# Tuning a nanobody against a Novosphingobium ABM domain

The target is an ABM domain-containing protein from Novosphingobium.

Target sequence: MERVTLWGWIDFEGRDAADVVRGGAQFILPTYEERGCVHYVWNADPLKPSRVWVFEEWEDVAALAEHLDGPLYRAMAGYLTEAGMTGAQVDKYKVVAKQPVYDGSGLPQAAFD

Starting nanobody, numbered sequentially along its chain: QVQLQESGGGLVQAGGSLRLSCAASGFTVSDYDMGWYRQAPGKEREFVAAIFADGWTVYADSVKGRFTISRDNAKNTVYLQMNSLKPEDTAVYYCAAFIWEDSRLVVYWGQGTQVTVSS

Folding the sequences together gives this model.
């Protein structure tokens, strides 16, 4: 079972991304109740007002597949279309290792075990 | 090359009906999500209706029950049936295609067709 992260952007040219994120909040909280959802984050870009950044983390590929086939994903897709999506690029990444950046003393460490 | 050509607009009295057409070339309409948007003078473009590749449809609240989006895959065309038209439906109507190219979504627009609803 391999952990998966998604990173990407969605543009809403002519709209304020902060408003789009606020309108989309109705999909964020219920998604955390789905099996294997670790993170499901939408943030407005502070430097490009029409852009939303998306970050997701799923415990395994099967959890992501269940989400993509599920009703919350479908409802979100309808919302994004209604909100006026004008472009998007979202990629998925297999996570080979996940470790804290800060050790037990609070010092940042780049090395993986 | 992706092209979208809207037609079917015109002048109609309130309570009347129109059917808009969006003829597509350069791609297959059933492979992608398609939508209708409209823009009245001095207003921002707003969503009207969408049909997803799998056939699921979504409507703006202001048009639910009056407008129907559909497609004819043999003609590679998307339709907007507009019934019970109101003066506030007056706008230029645009067809949009949501096409994925090299893992990036690109939205293509038609030129628009004018719908005018008189009282």
């Amino acid at each position: 079972m391999e952990r998966v992260t998604l990173w990407g952007w969605i543009d809403f040219e002519g709209r304020d991304a902060a408003d789009v994120v606020r309108g989309g909040a109705q999909f964020i909280l219920p998604t955390y109740e789905e099996r294997g959802c670790v993170h499901y984050v939408w943030n407005a870009d502070p430097l490009k007002p029409s852009r939303v950044w998306v970050f997701e983390e799923w415990e395994d590929v099967a959890a992501l597949a269940e989400h993509l086939d599920g009703p919350l994903y479908r409802a979100m897709a309808g919302y994004l279309t209604e909100a006026g999506m004008t472009g998007a690029q979202v990629d998925k990444y297999k996570v080979v290792a996940k470790q804290p950046v800060y050790d037990g003393s609070g010092l940042p460490q780049a090395a993986f075990d | 090359q992706v092209q979208l050509q809207e037609s079917g607009g015109g002048l109609v009295q309130a309570g009347g009906s129109l059917r808009l057409s969006c003829a597509a070339s350069g791609f297959t309409v059933s492979d992608y999500d398609m939508g209708w948007y409209r823009q009245a003078p001095g207003k921002e473009r707003e969503f009207v209706a969408a049909i997803f590749a799998d056939g699921w449809t979504v409507y703006a609240d202001s048009v639910k029950g009056r407008f129907t989006i559909s497609r004819d895959n043999a003609k590679n065309t998307v339709y907007l049936q507009m019934n019970s038209l109101k003066p506030e439906d007056t706008a230029v109507y645009y067809c949009a295609a949501f096409i994925w190219e090299d893992s990036r979504l690109v939205v293509y627009w038609g030129q628009g067709t004018q719908v005018t609803v008189s009282s």

All structures and outcomes here are computed, so a prediction rather than an experiment decides how each variant fares.

## 1. S103G and V106T

With S103G and V106T, both in the nanobody's CDR3 loop, the variant scores above the starting design. Binder S103 only grazes target A88 and Q89, and glycine keeps that light contact while also brushing target V90. Binder V106 has no steady partner, whereas threonine just reaches target T86.

These small changes do not clearly explain the gain, and neither mutation can take the credit alone. Both carry forward, making this variant the reference, the best design so far.

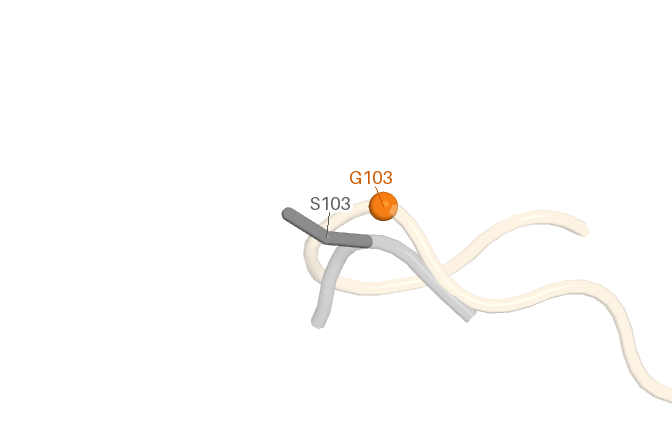
S103G, with the old side chain in gray and the new in orange; target residues, blue in these close-ups, are too distant to appear here. Dashes in these pictures mark polar contacts in a single prediction; the text follows the consensus of the predictions, so the two can differ.

## 2. F52K and R104N

Pairing F52K in CDR2 with R104N in CDR3 puts the variant far behind in the prediction. In the reference, binder F52 rests against target A77, and binder R104 lies against target W9 and Q89.

The variant has no reliable predicted pose, so its contacts cannot be read. Placing a charge beside an alanine could be costly, as could shortening the side chain that meets a tryptophan. Neither mutation is kept.

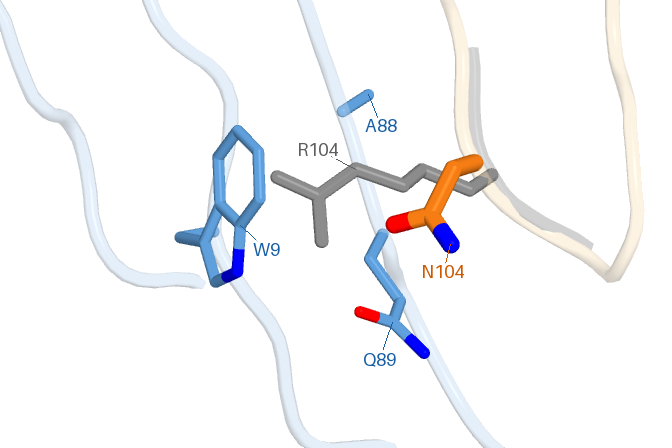
R104N, shown with target W9, A88 and Q89.

## 3. F52Y

F52Y, alone in CDR2, scores far below the reference. Phenylalanine packs against target A77, while tyrosine only skims A77, G78 and T81. Nearby, binder W56 loses its contact with target G78.

Tyrosine adds just a hydroxyl group, but this stretch of target helix may offer it neither room nor a hydrogen-bond partner, unsettling both aromatic rings. F52 stays.

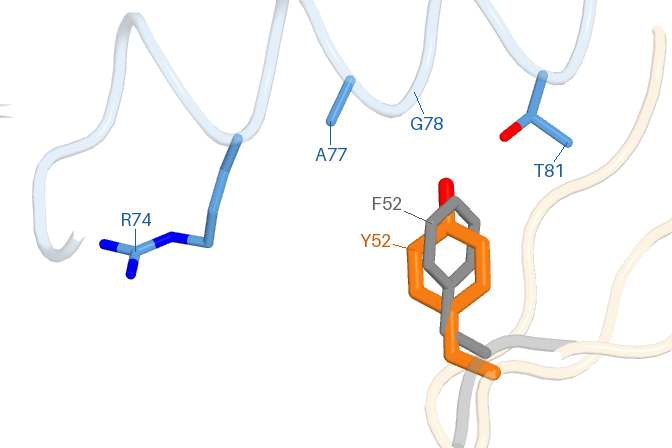
F52Y beside target R74, A77, G78 and T81.

## 4. F52Y and W56Q

Combining F52Y with a second CDR2 mutation, W56Q, also comes out far behind the reference. Binder F52 and W56 normally cover target A77, R74 and G78, and neither replacement holds a steady contact. The salt bridge from binder D54 to target R74 disappears too, while a new one joins binder E44 to target R15.

CDR2 appears to lose its hold on the helix. Since F52Y is already very damaging alone, the share due to W56Q is unclear. Both are dropped.

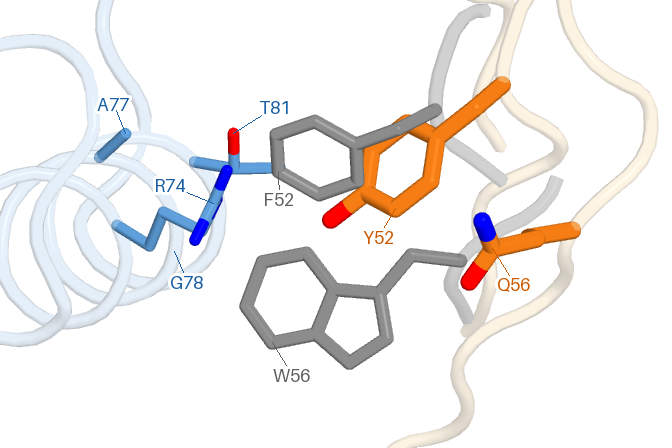
F52Y and W56Q with target R74, A77, G78 and T81.

## 5. G103L

The CDR3 mutation G103L leaves the variant far below the reference. Glycine lightly touches target A88, Q89 and V90, but leucine, despite its size, grazes only Q89.

Glycine can adopt backbone angles that other residues find difficult, and it takes up very little space. Either property might help the loop settle beside this target strand. The reference keeps G103.

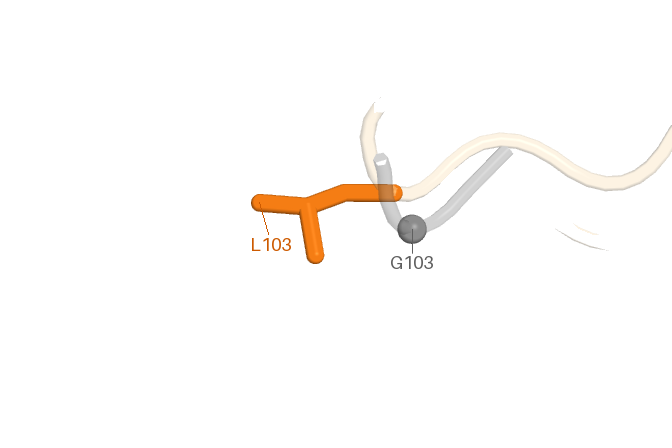
G103L, with no target residue near enough to be drawn.

## 6. G103W and V107N

Two CDR3 mutations, G103W and V107N, together score far below the reference. Before the change, binder G103 brushes target A88 through V90, while binder V107 both packs against target T86 and shares a backbone hydrogen bond with it.

The prediction cannot place this variant with confidence. Tryptophan may crowd the loop, and asparagine is less suited than valine to strand-like pairing, but the two effects cannot be separated. Neither carries forward.

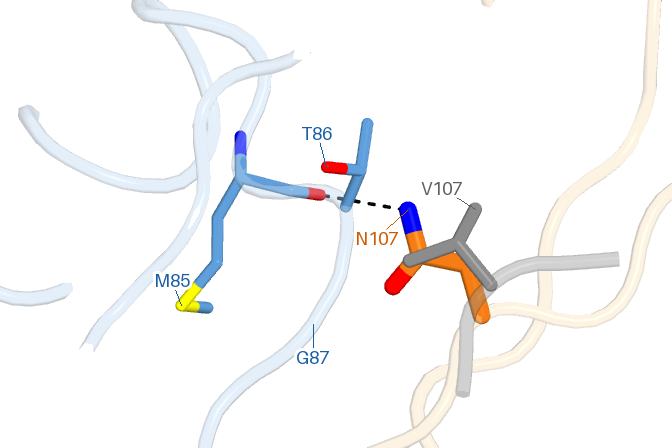
V107N alongside target M85, T86 and G87.

## 7. R104L

With R104L in CDR3, the variant scores about level with the reference. Leucine lies against target W9 and Q89, just as arginine does.

This suggests that the useful part of arginine here is its hydrocarbon stem, which leucine can mimic, and that the positive charge is dispensable. With no clear gain, R104 remains.

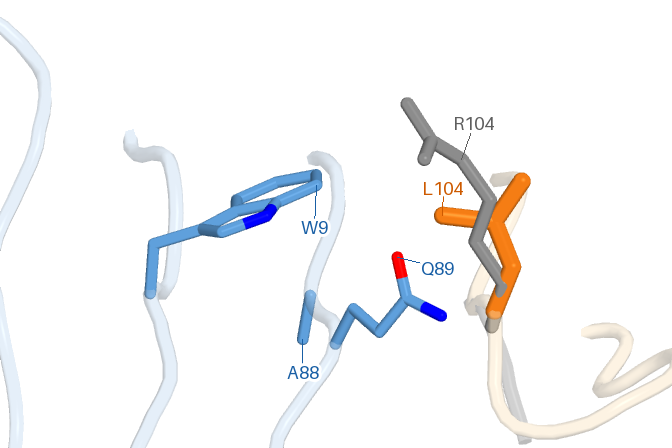
R104L next to target W9, A88 and Q89.

## 8. V58I

V58I in CDR2 comes out ahead in the prediction. Valine contacts target E82, whereas isoleucine settles against G78 and T81 on the same helix.

Isoleucine keeps valine's branched shape and adds one carbon. Because target G78 has no side chain, it leaves a shallow spot on the helix that the extra reach may help to fill. This variant becomes the reference, carrying V58I along with S103G and V106T.

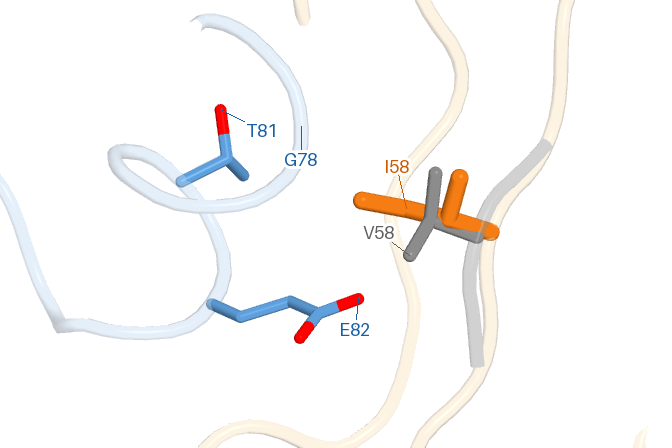
V58I with target G78, T81 and E82.

## 9. W56S and T106W

The variant carrying W56S in CDR2 and T106W in CDR3 scores below the new reference. Binder W56 spreads its ring over target R74 and G78, and serine makes no lasting contact in its place. At binder position 106, tryptophan gives up threonine's light touch on target T86 and finds no other partner.

Binder I58 gains contact with target E82, but the backbone hydrogen bond between binder V107 and target T86 is lost. Either mutation could account for the decline, and both are discarded.

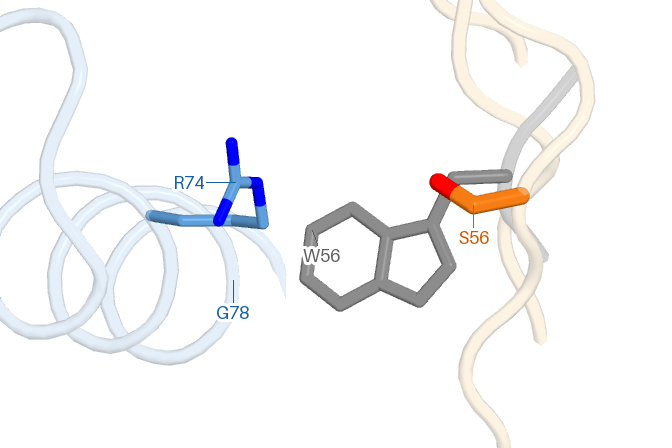
W56S, shown with target R74 and G78.

## 10. F98I

F98I, near the start of CDR3, falls behind in the prediction. Phenylalanine presses against target M85, a favorable pairing of an aromatic ring with methionine, while isoleucine merely brushes target T81.

Further along the loop, binder R104 loses contact with target Q89, and binder V107 loses its backbone hydrogen bond to target T86. The ring may therefore support the shape of CDR3 as well as touching the target. F98 is retained.

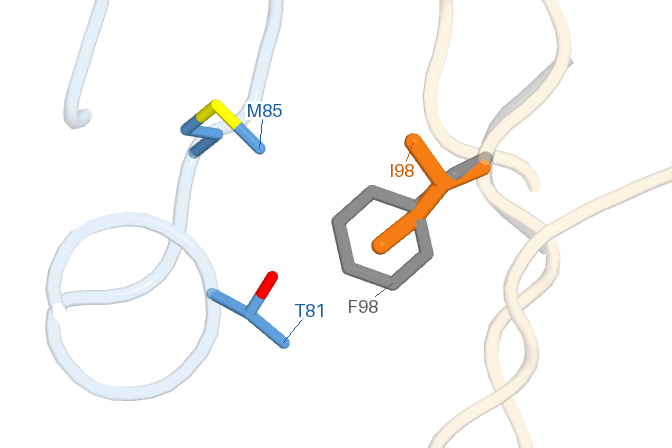
F98I beside target T81 and M85.

## 11. S30R

In CDR1, S30R leaves the prediction essentially unchanged. Neither serine nor arginine makes a steady contact with the target, so the added length and charge seem to have nothing to act on. The reference keeps S30.

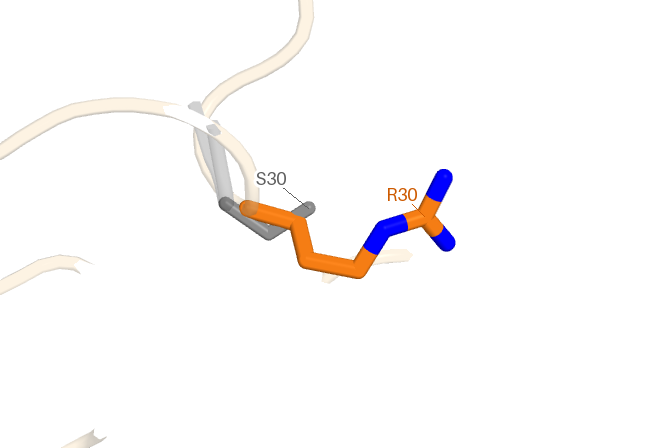
S30R, with no target residue close enough to show.

## 12. D54L

The CDR2 mutation D54L scores below the reference. Aspartate forms a salt bridge with target R74, while leucine, similar in shape but uncharged, has no stable contact. The backbone hydrogen bond from binder V107 to target T86 also goes.

The simplest reading is that this position benefits from a negative charge facing the arginine. D54 stays.

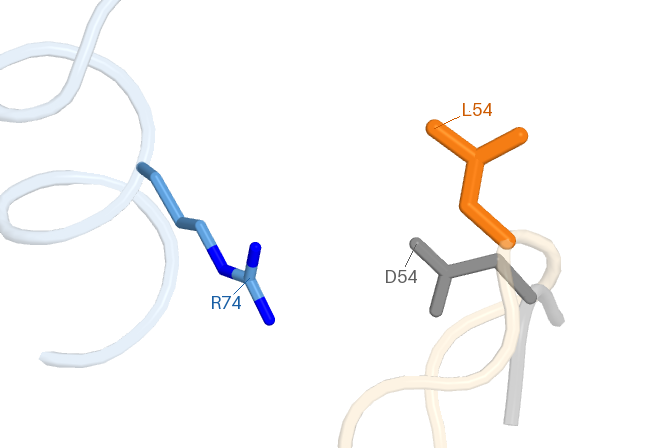
D54L with target R74.

## 13. D54W and I58L

Together, D54W and I58L in CDR2 come out far behind the reference. Tryptophan packs against target R74 but cannot reproduce aspartate's salt bridge. Leucine keeps isoleucine's contact with target G78 and loses the one with T81.

Packing may be a poor substitute for charge pairing at position 54, and the location of the side chain's branch may matter at 58. This variant cannot tell those explanations apart, and neither mutation is kept.

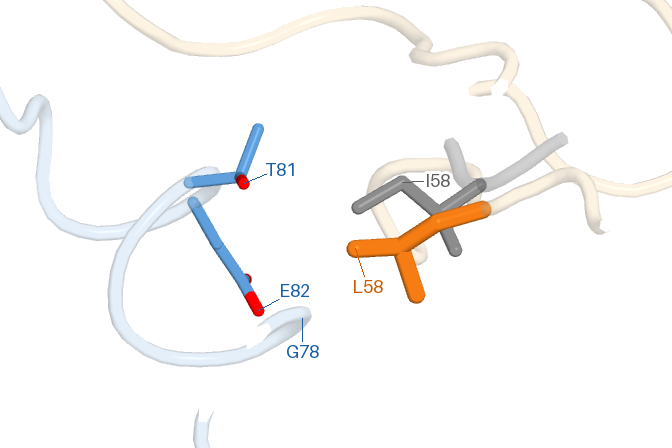
I58L near target G78, T81 and E82.

## 14. T57K

T57K in CDR2 scores roughly even with the reference. Although binder W56 and I58 both touch the target, neither threonine nor lysine between them does so steadily. Side chains alternate direction along an extended backbone, so this one probably points away. T57 remains.

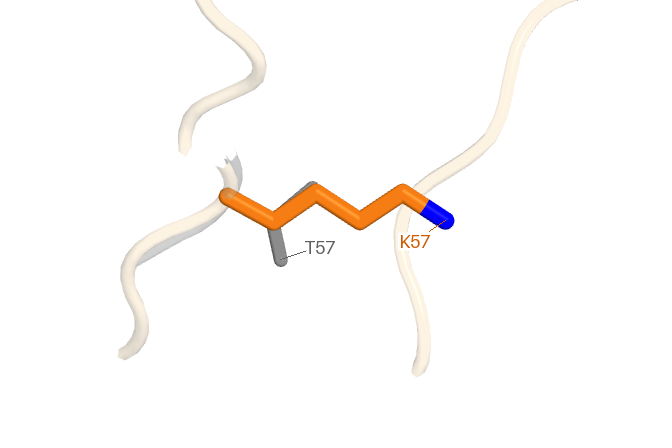
T57K, with no target residue within drawing range.

## 15. G103I

With G103I in CDR3, the variant lands far below the reference. Isoleucine packs against target Q89, where glycine only skims A88, Q89 and V90. However, binder R104 loses its own contact with Q89, and binder L105 no longer rests on target G87.

One closer contact thus comes at the expense of the neighbors. As with leucine, a bulky residue here seems to disturb the loop's fit, and glycine stays.

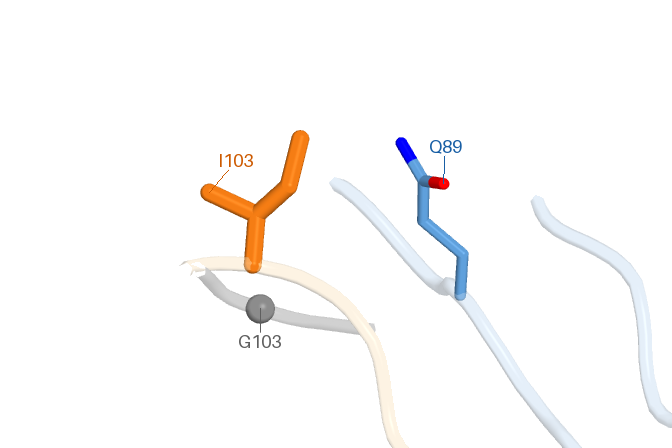
G103I beside target Q89.

## 16. F52Q and G103I

Combining F52Q in CDR2 with G103I in CDR3 puts the variant far behind in the prediction. In the current reference, binder F52 lightly touches target A77, G78 and T81, and binder G103 grazes target A88 through V90.

No dependable pose emerges for comparison. G103I alone causes a large drop, so this result says little about glutamine at position 52. Both are left out.

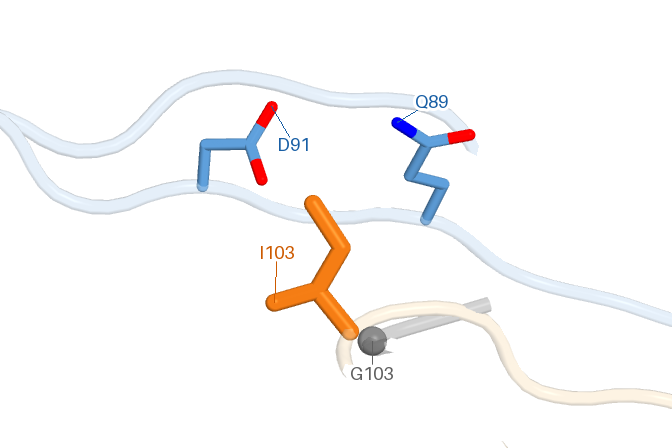
G103I with target Q89 and D91.

## The final design

The best design overall is variant 8, which carries V58I, S103G and V106T. It scores far above the starting nanobody, and its interface is predicted with confidence.

Final sequence: QVQLQESGGGLVQAGGSLRLSCAASGFTVSDYDMGWYRQAPGKEREFVAAIFADGWTIYADSVKGRFTISRDNAKNTVYLQMNSLKPEDTAVYYCAAFIWEDGRLTVYWGQGTQVTVSS

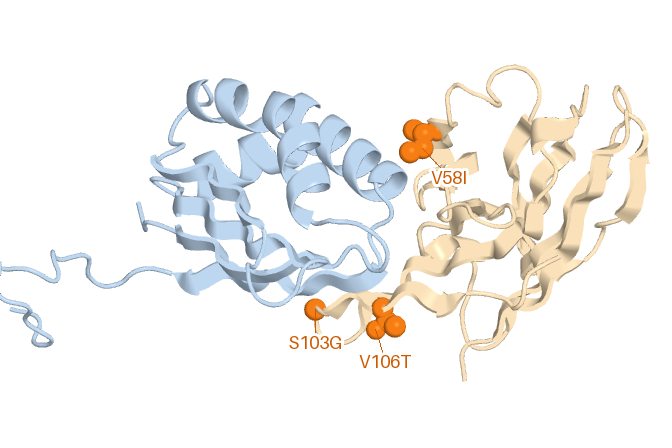
The whole final complex, with the target in pale blue, the binder in pale orange and the side chains that differ from the start as orange spheres.

## What this target wants from a binder

Along the target helix from R74 to E82, the predictions favor hydrophobic packing with a well-placed negative charge. Binder D54 pairs with target R74, the broad ring of binder W56 covers target R74 and G78, and isoleucine at binder position 58 reaches target G78 and T81. Phenylalanine is strongly preferred to tyrosine at binder position 52, although its final contacts are light. In the binder's framework, untested here, Y37 hydrogen-bonds to the backbone of target T81, and F47 lies against target T81 and E82.

Around target M85 and the following strand, the predictions favor a CDR3 that pairs backbone to backbone: binder L105 with target A88, and binder V107 with target T86. Both binder residues also add hydrophobic packing. The ring of binder F98 suits target M85, and either arginine or leucine at binder position 104 can cover target W9 and Q89. Glycine is the favored residue at binder position 103, though it arrives together with T106.

The predictions argue against bulk at binder position 103, against losing the acid at 54, and against the replacements tried for the rings at 52 and 98. The same may hold for binder W56, which is only changed alongside other mutations. Positive charges at binder positions 30 and 57 are tolerated but bring no predicted gain.